Interviewer: The target is a fumarylacetoacetate hydrolase family protein from Gammaproteobacteria.

Its sequence is: MKHYQHFVGGQVSDLPLGKVVCVGRNYAAHAKELNNPVPTEPVLFIKPSTALVKLDEPLVIPAHLGECHFEAEMSILIGQSLSNCTQDQASIAIAGIGLALDLTLRDLQQELKEKRLPWEKAKSFDGACPVSDFVPITQSTNLQNQQIVLRQNQKIKQNGNTADMLMPVLDLLSYISQFFTLMPGDIVLTGTPAGVGPLKIGDQLSLSLSESIHCITEVGSSAR

The starting minibinder is: GEAERLARQKREVRRFFEENFESFLRTGRVSKNLVFPPEEAGSGFTEFFEEEAAKFLERVKRAR

Modelled complex:
């Protein structure tokens, strides 16, 4: 629980912990469900490494800070530095793909948006980024055909496919690298499909990324 | 073949849930979630995992 480490293919990775670069509104149906416009450019934000926790550990949410929403996303582990990169360079740099939850204090996020303030308190708190083990990709891996499923208390809440991403993975990595150098060990969250919602203490979650990654977890109380 | 690989993976899922029942019931922890290389992940495996996970989680709920 206290210290996150990257796992790739069932083994602890030597890649260091880094930043998590996140994209908002990368699925049209998700933007619509929250009454957000579909942007002409991705909305980027960052979670620090202190937000990282293992997805297969009990999720600790800050129960006293309003509703905390799940957002299941495909995660990308970066294996090589990328700065102003081409799509080919981005492709070579992917060390693995996985699942993550982009945990969001939704009420606080709305307040910050209305006040035109930064989102870090709502998006980047300790434990705000549960991540799964990563799997290496192969030449047959289609980054734009990965199914993301989240069940809450055995009911499907999110069931999306990366084919529906507004900005595909390689374009997203190239775009990010124009503003932020991606370093080995950084993680990129690729956006969430529709179906987000609040977590409650005691919720049981199961998540899958296509046939490759399957997780179960439950939600515990914050801090104690 | 594919059928034998799927059968082995199903046994791994059942063993995973058997071995993790008491820990998950008490603490919400599992030793490790299941990850398969993309070329080894068989069609229909996710449905089997979800069925076993549903049984496991219901068993936990009833025991609490």
């Amino acid at each position: 629980m206290k210290h996150y480490q990257h796992f790739v293919g069932g083994q602890v990775s030597d890649l260091p912990l880094g930043k998590v670069v996140c994209v908002g509104r990368n699925y049209a149906a998700h933007a619509k469900e929250l009454n957000n416009p579909v942007p002409t450019e991705p909305v980027l934000f960052i979670k620090p490494s202190t937000a990282l926790v293992k997805l297969d550990e009990p999720l600790v949410i800050p129960a006293h800070l309003g509703e905390c929403h799940f957002e299941a996303e495909m995660s990308i582990l970066i294996g090589q530095s990328l700065s102003n990169c081409t799509q080919d360079q981005a492709s070579i740099a992917i060390a693995g793909i996985g699942l993550a939850l982009d945990l969001t204090l939704r009420d606080l996020q709305q307040e910050l948006k209305e006040k035109r303030l930064p989102w870090e308190k709502a998006k980047s708190f300790d434990g705000a980024c549960p991540v799964s083990d990563f799997v290496p990709i192969t030449q047959s891996t289609n980054l734009q055909n990965q199914q993301i499923v989240l069940r809450q208390n055995q009911k499907i809440k999110q069931n999306g496919n990366t084919a529906d991403m507004l900005m595909p993975v390689l374009d997203l990595l190239s775009y990010i690298s124009q503003f932020f150098t991606l370093m080995p060990g950084d993680i990129v969250l690729t956006g969430t499909p529709a179906g987000v919602g609040p977590l409650k203490i005691g919720d049981q979650l199961s998540l899958s990324l296509s046939e490759s990654i399957h997780c179960i977890t439950e939600v515990g109380s914050s801090a104690r | 073949g594919e059928a034998e690989r799927l059968a082995r993976q199903k046994r791994e899922v059942r063993r995973f849930f058997e071995e993790n029942f008491e820990s998950f019931l008490r603490t919400g922890r599992v030793s490790k979630n299941l990850v398969f290389p993309p070329e080894e992940a068989g069609s229909g495996f996710t449905e089997f995992f979800e069925e076993e996970a549903a049984k496991f989680l219901e068993r936990v709920k009833r025991a609490r």

All structures and binding outcomes here are computed predictions, not measurements.

Could A41Q+S43A boost affinity? Binder loop residue A41 rests against target E211, which binder S43 only grazes.

Designer: No, predicted binding stays about level, so the parent is kept. Neither new side chain holds a steady contact, suggesting that these loop contacts contribute little.

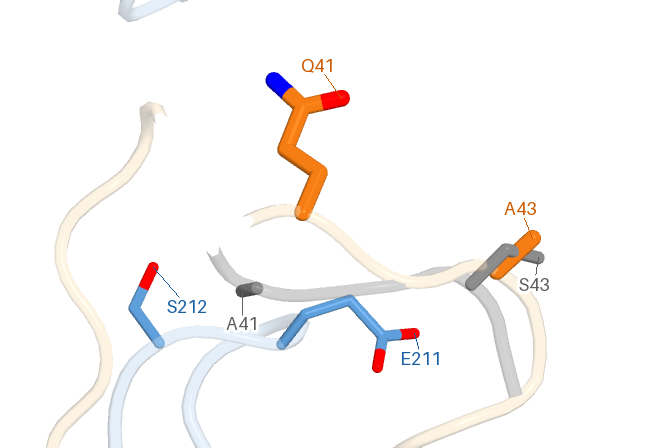
A41Q+S43A near target E211 and S212, with old side chains gray, new ones orange and target residues blue. Each close-up shows one of several predicted models, with close polar atoms joined by dashes; only those that persist from model to model count as bonds in the text.

Interviewer: Is the binder improved by G28V+V35N? Its loop residue G28 skims target D56, P58 and E218, while its strand residue V35 lies against target D133 and V135.

Designer: It appears not; predicted binding worsens sharply. The mutant has no reliable bound arrangement. Valine may crowd the loop, or asparagine may spoil a nonpolar contact, but neither swap can be singled out.

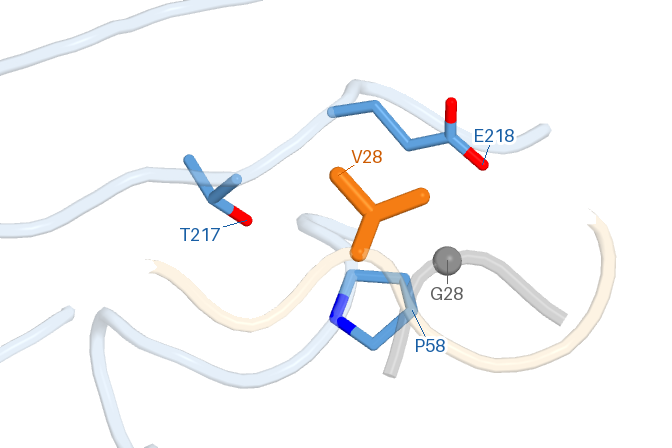
G28V laid onto the parent's pose, near target P58, T217 and E218.

Interviewer: Is G42A+E50F an upgrade? Binder loop residue G42 brushes target E211. E50, in the binder's second helix, forms a salt bridge with target R151 and a hydrogen bond with S206.

Designer: Yes, a large predicted upgrade, and this becomes the parent. A42 still hardly reaches the target, but F50 spreads across target V149, R151, S206, L207 and S208. Covering that strand surface with a ring plausibly outweighs the lost salt bridge, though this mutant cannot separate the swaps.

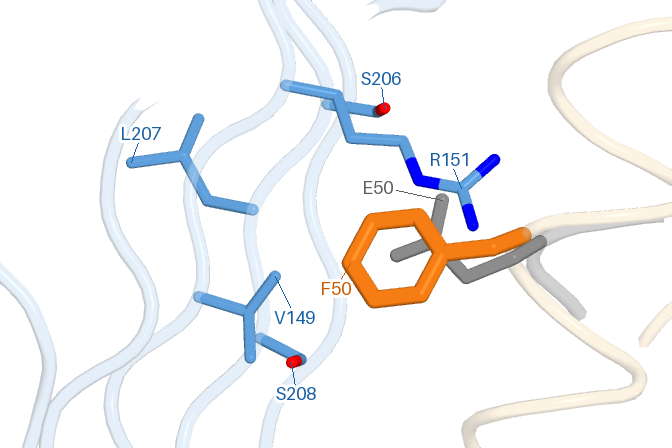
E50F with target V149, R151, S206, L207 and S208.

Interviewer: Could V30Y strengthen binding? This binder loop valine nestles against target D56 and I216.

Designer: No, it is predicted to reduce binding. Tyrosine reaches target I216 and E218, but binder F24 loses its hold on target I216, T217 and E218. The larger ring probably displaces a useful neighbour.

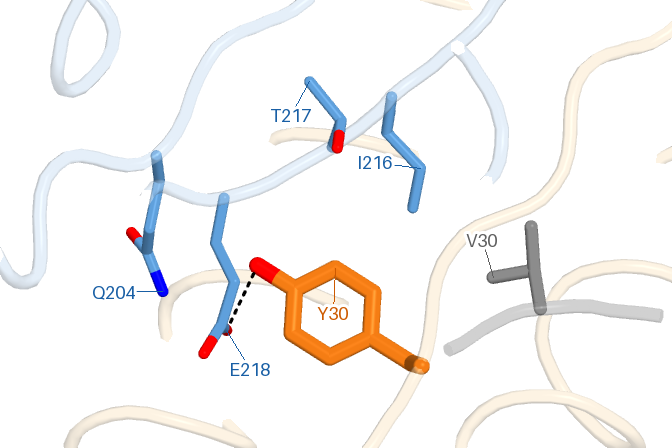
V30Y near target Q204, I216, T217 and E218, with the parent laid onto the new pose.

Interviewer: Does A54Q improve the binder? A54, in its second helix, just reaches target Q154.

Designer: It appears not; predicted binding hardly changes. Glutamine settles against target Q154, but the added contact seems worth little, and alanine stays.

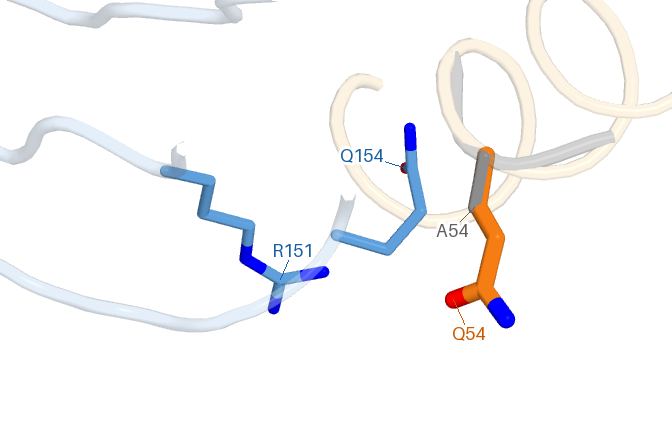
A54Q with target R151 and Q154.

Interviewer: Is P38D an upgrade over the parent? This binder loop proline leans on target T141.

Designer: No, the prediction is a sideways move, so proline stays. Aspartate finds no lasting partner, and binder L34 loses its backbone hydrogen bond to target H214. The contacts don't explain why those losses are tolerated.

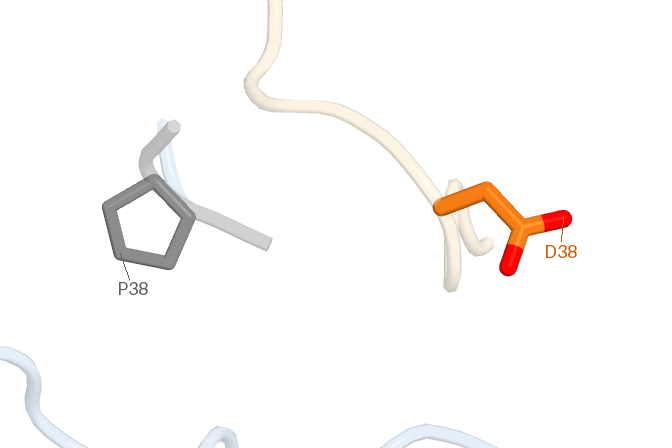
P38D, with the parent laid onto the new pose and no target residue close enough to draw.

Interviewer: Could T46H boost affinity? T46, in the binder's second helix, hydrogen-bonds to target E211, H214 and the backbone of S210.

Designer: Yes, it is expected to boost binding, and the mutant becomes the parent. Histidine gives up the bonds to target S210 and H214, but lies against E211, remains bonded to it and adds a bond to Q147. A ring that both packs and hydrogen-bonds may suit this polar patch better.

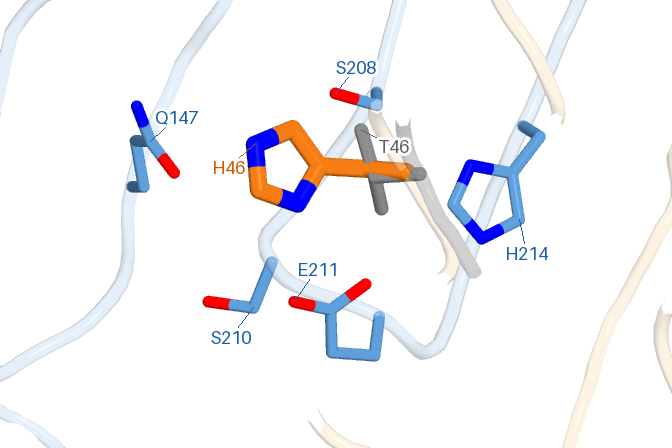
T46H with target Q147, S208, S210, E211 and H214.

Interviewer: Is the binder improved by L34Q+A42N? Its strand residue L34 touches target H214 and pairs with it backbone to backbone; its loop residue A42 grazes target E211.

Designer: It appears not; computed binding is far worse, with no dependable placement on the target. Losing leucine's nonpolar support could unsettle the strand pairing, although A42N may share the blame.

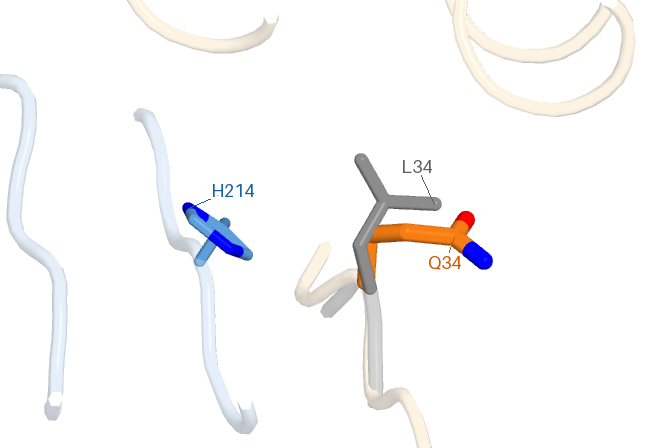
L34Q with target H214.

Interviewer: Is F16L an upgrade? F16, in the binder's first helix, sits against target I216.

Designer: No, it's a steep predicted downgrade. Leucine makes no steady target contact, and binder F24 also leaves target I216 and T217. The smaller side chain probably underfills a shared hydrophobic cluster.

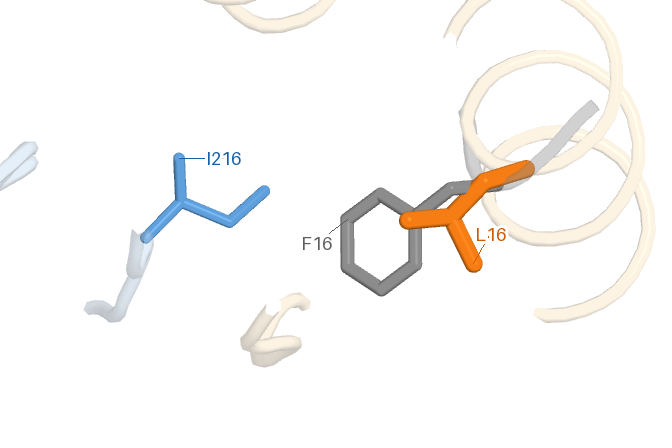
F16L with target I216.

Interviewer: Could L57Y+R64D tighten binding? L57, in the binder's second helix, touches target Q154 and Q204. The binder's last residue, R64, forms a salt bridge with target E218.

Designer: No, modelled binding falls greatly. Yet Y57 adds packing with target L205 and I216 and hydrogen bonds to the L205 and T217 backbones, while D64 pairs with target R224. Meanwhile, binder F24 loses target T217, and binder V30 loses a backbone bond to target D56. Crowding or the charge reversal could be responsible; extra contacts need not mean a better fit.

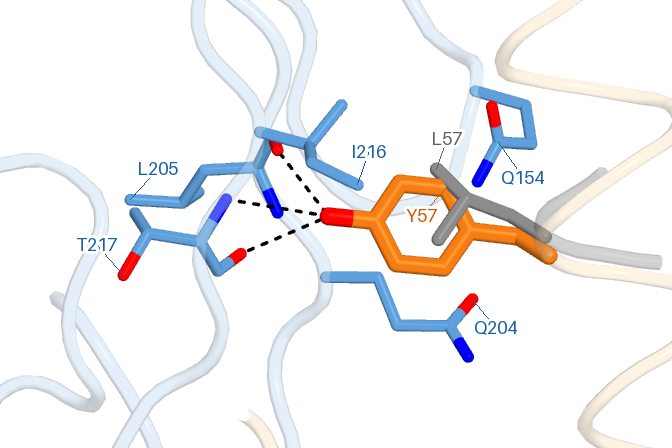
L57Y with target Q154, Q204, L205, I216 and T217.

Interviewer: Does V30Y improve the parent now that it carries H46? Here binder V30 touches target D56 and I216 and shares a backbone hydrogen bond with D56.

Designer: It appears not; predicted binding is much worse. Tyrosine occupies target I216, T217 and E218, while binder F24 again loses I216 and T217. The two rings seem to compete for one surface.

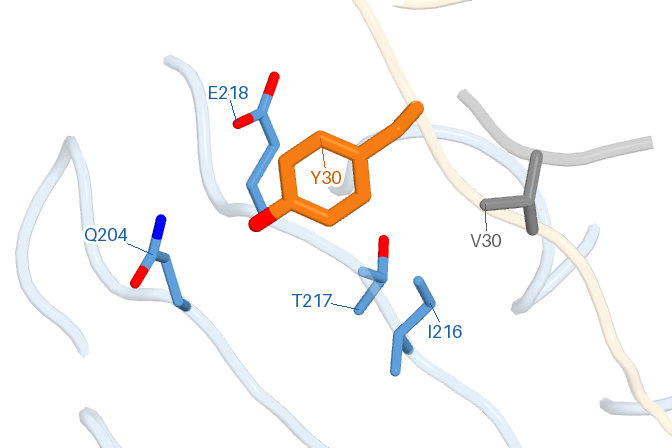
V30Y near target Q204, I216, T217 and E218, with the H46 parent laid onto the new pose.

Interviewer: Is F50S an upgrade? The binder's helical F50 covers target V149, R151 and S206 through L207 to S208.

Designer: No, it's a large predicted downgrade. Serine offers only a hydrogen bond to target R151. Because A42 is unchanged, this isolates the value of F50 and suggests that broad coverage matters more here than a polar link.

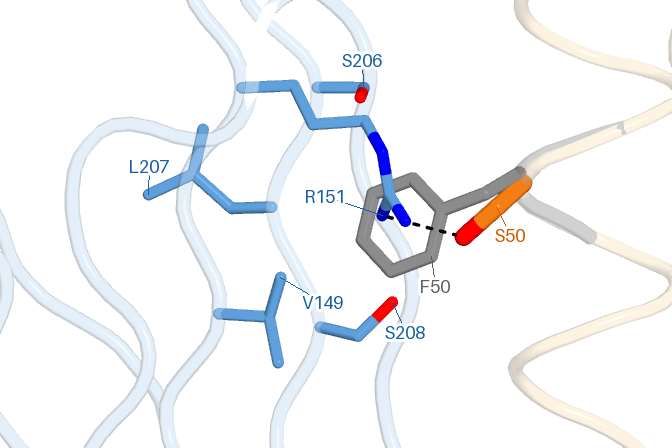
F50S with target V149, R151, S206, L207 and S208.

Interviewer: Could F45I boost affinity? F45, early in the binder's second helix, rests on target H214, and its backbone bonds to target E211.

Designer: Yes, predicted binding rises, giving a new parent. Isoleucine keeps the backbone bond and lies against target E211 instead of H214, while binder P38 gains target V135. The more compact side chain may let the helix and adjoining loop settle better.

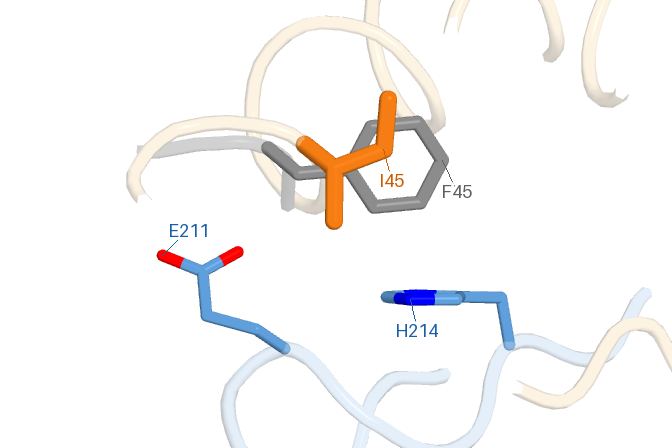
F45I with target E211 and H214.

Interviewer: Is the binder improved by N33V? Its strand residue N33 touches target S132, D133 and C215 and hydrogen-bonds to the D133 backbone.

Designer: It appears not; computed binding is about the same, so asparagine stays. Valine loses that bond but keeps those neighbours and adds target D56, plausibly an even trade.

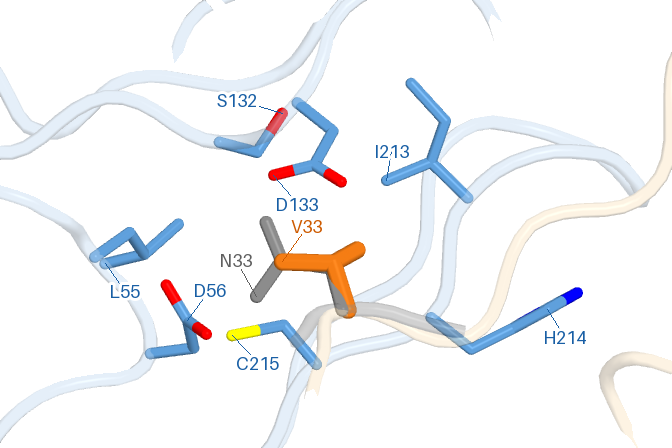
N33V with nearby target residues, including D56, S132, D133 and C215.

Interviewer: Is E39N+A41K an upgrade? In the binder's loop, E39 skims target T138 and A41 rests against target E211.

Designer: No, it's a predicted downgrade. N39 has no stable contact, and K41 only brushes target E211. Binder H46 trades its bonds to target E211 for contacts with V149 and S208, and binder R29 approaches the like-charged target K2. The interface may shift unfavorably, though neither swap is isolated.

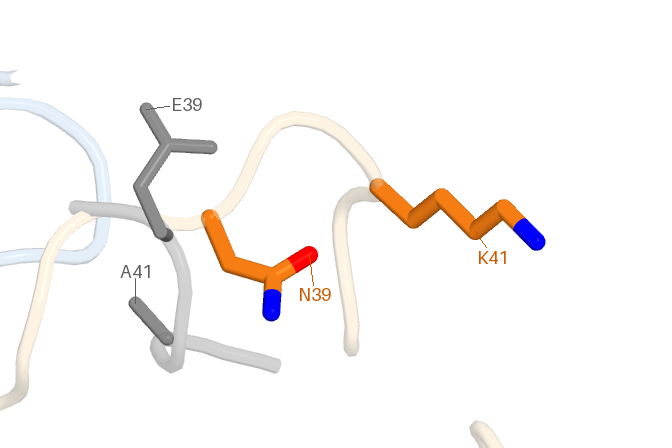
E39N+A41K, with the parent laid onto the new pose and no target residue close enough to draw.

Interviewer: Which design ranks highest overall?

Designer: The one carrying G42A+F45I+T46H+E50F, predicted to bind far better than the start, with a confidently modelled interface.

Its sequence is: GEAERLARQKREVRRFFEENFESFLRTGRVSKNLVFPPEEAASGIHEFFFEEAAKFLERVKRAR

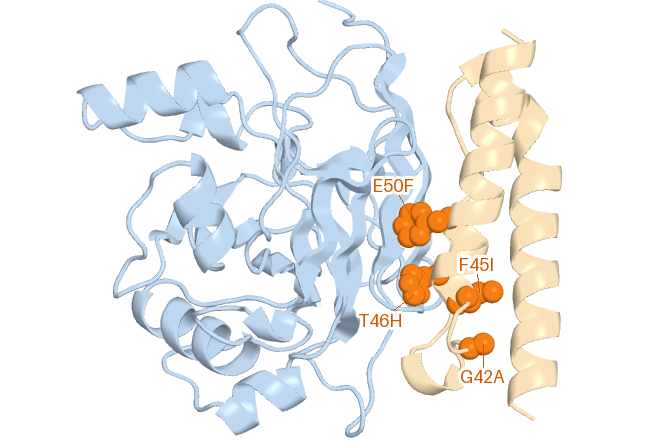
The final complex, with the target pale blue, the binder pale orange and side chains that differ from the start as orange spheres.

Interviewer: What does this target want from a binder?

Designer: The predictions favor a hydrophobic cluster around target I216, built from binder F16, F17, F24, V30, F49 and F56. Position 16 prefers phenylalanine to leucine, while position 30 prefers compact valine to tyrosine. A separate ring at binder position 50 covers the target strands around R151 and S206.

They also favor binder L34 and F36 pairing their backbones with target H214 and S212. Target E211 is held by the backbone of binder residues 44 to 46, with branched, nonpolar isoleucine at 45 and hydrogen-bonding histidine at 46. Binder positions 33, 38 and 54 look more forgiving.

The predictions argue against crowding binder F24 or shrinking F16 or F50. Less certainly, since these swaps come in pairs, they discourage polar replacements for binder L34 and V35, extra bulk at 28 or 57, lysine at 41, and reversing the charge of R64 opposite target E218.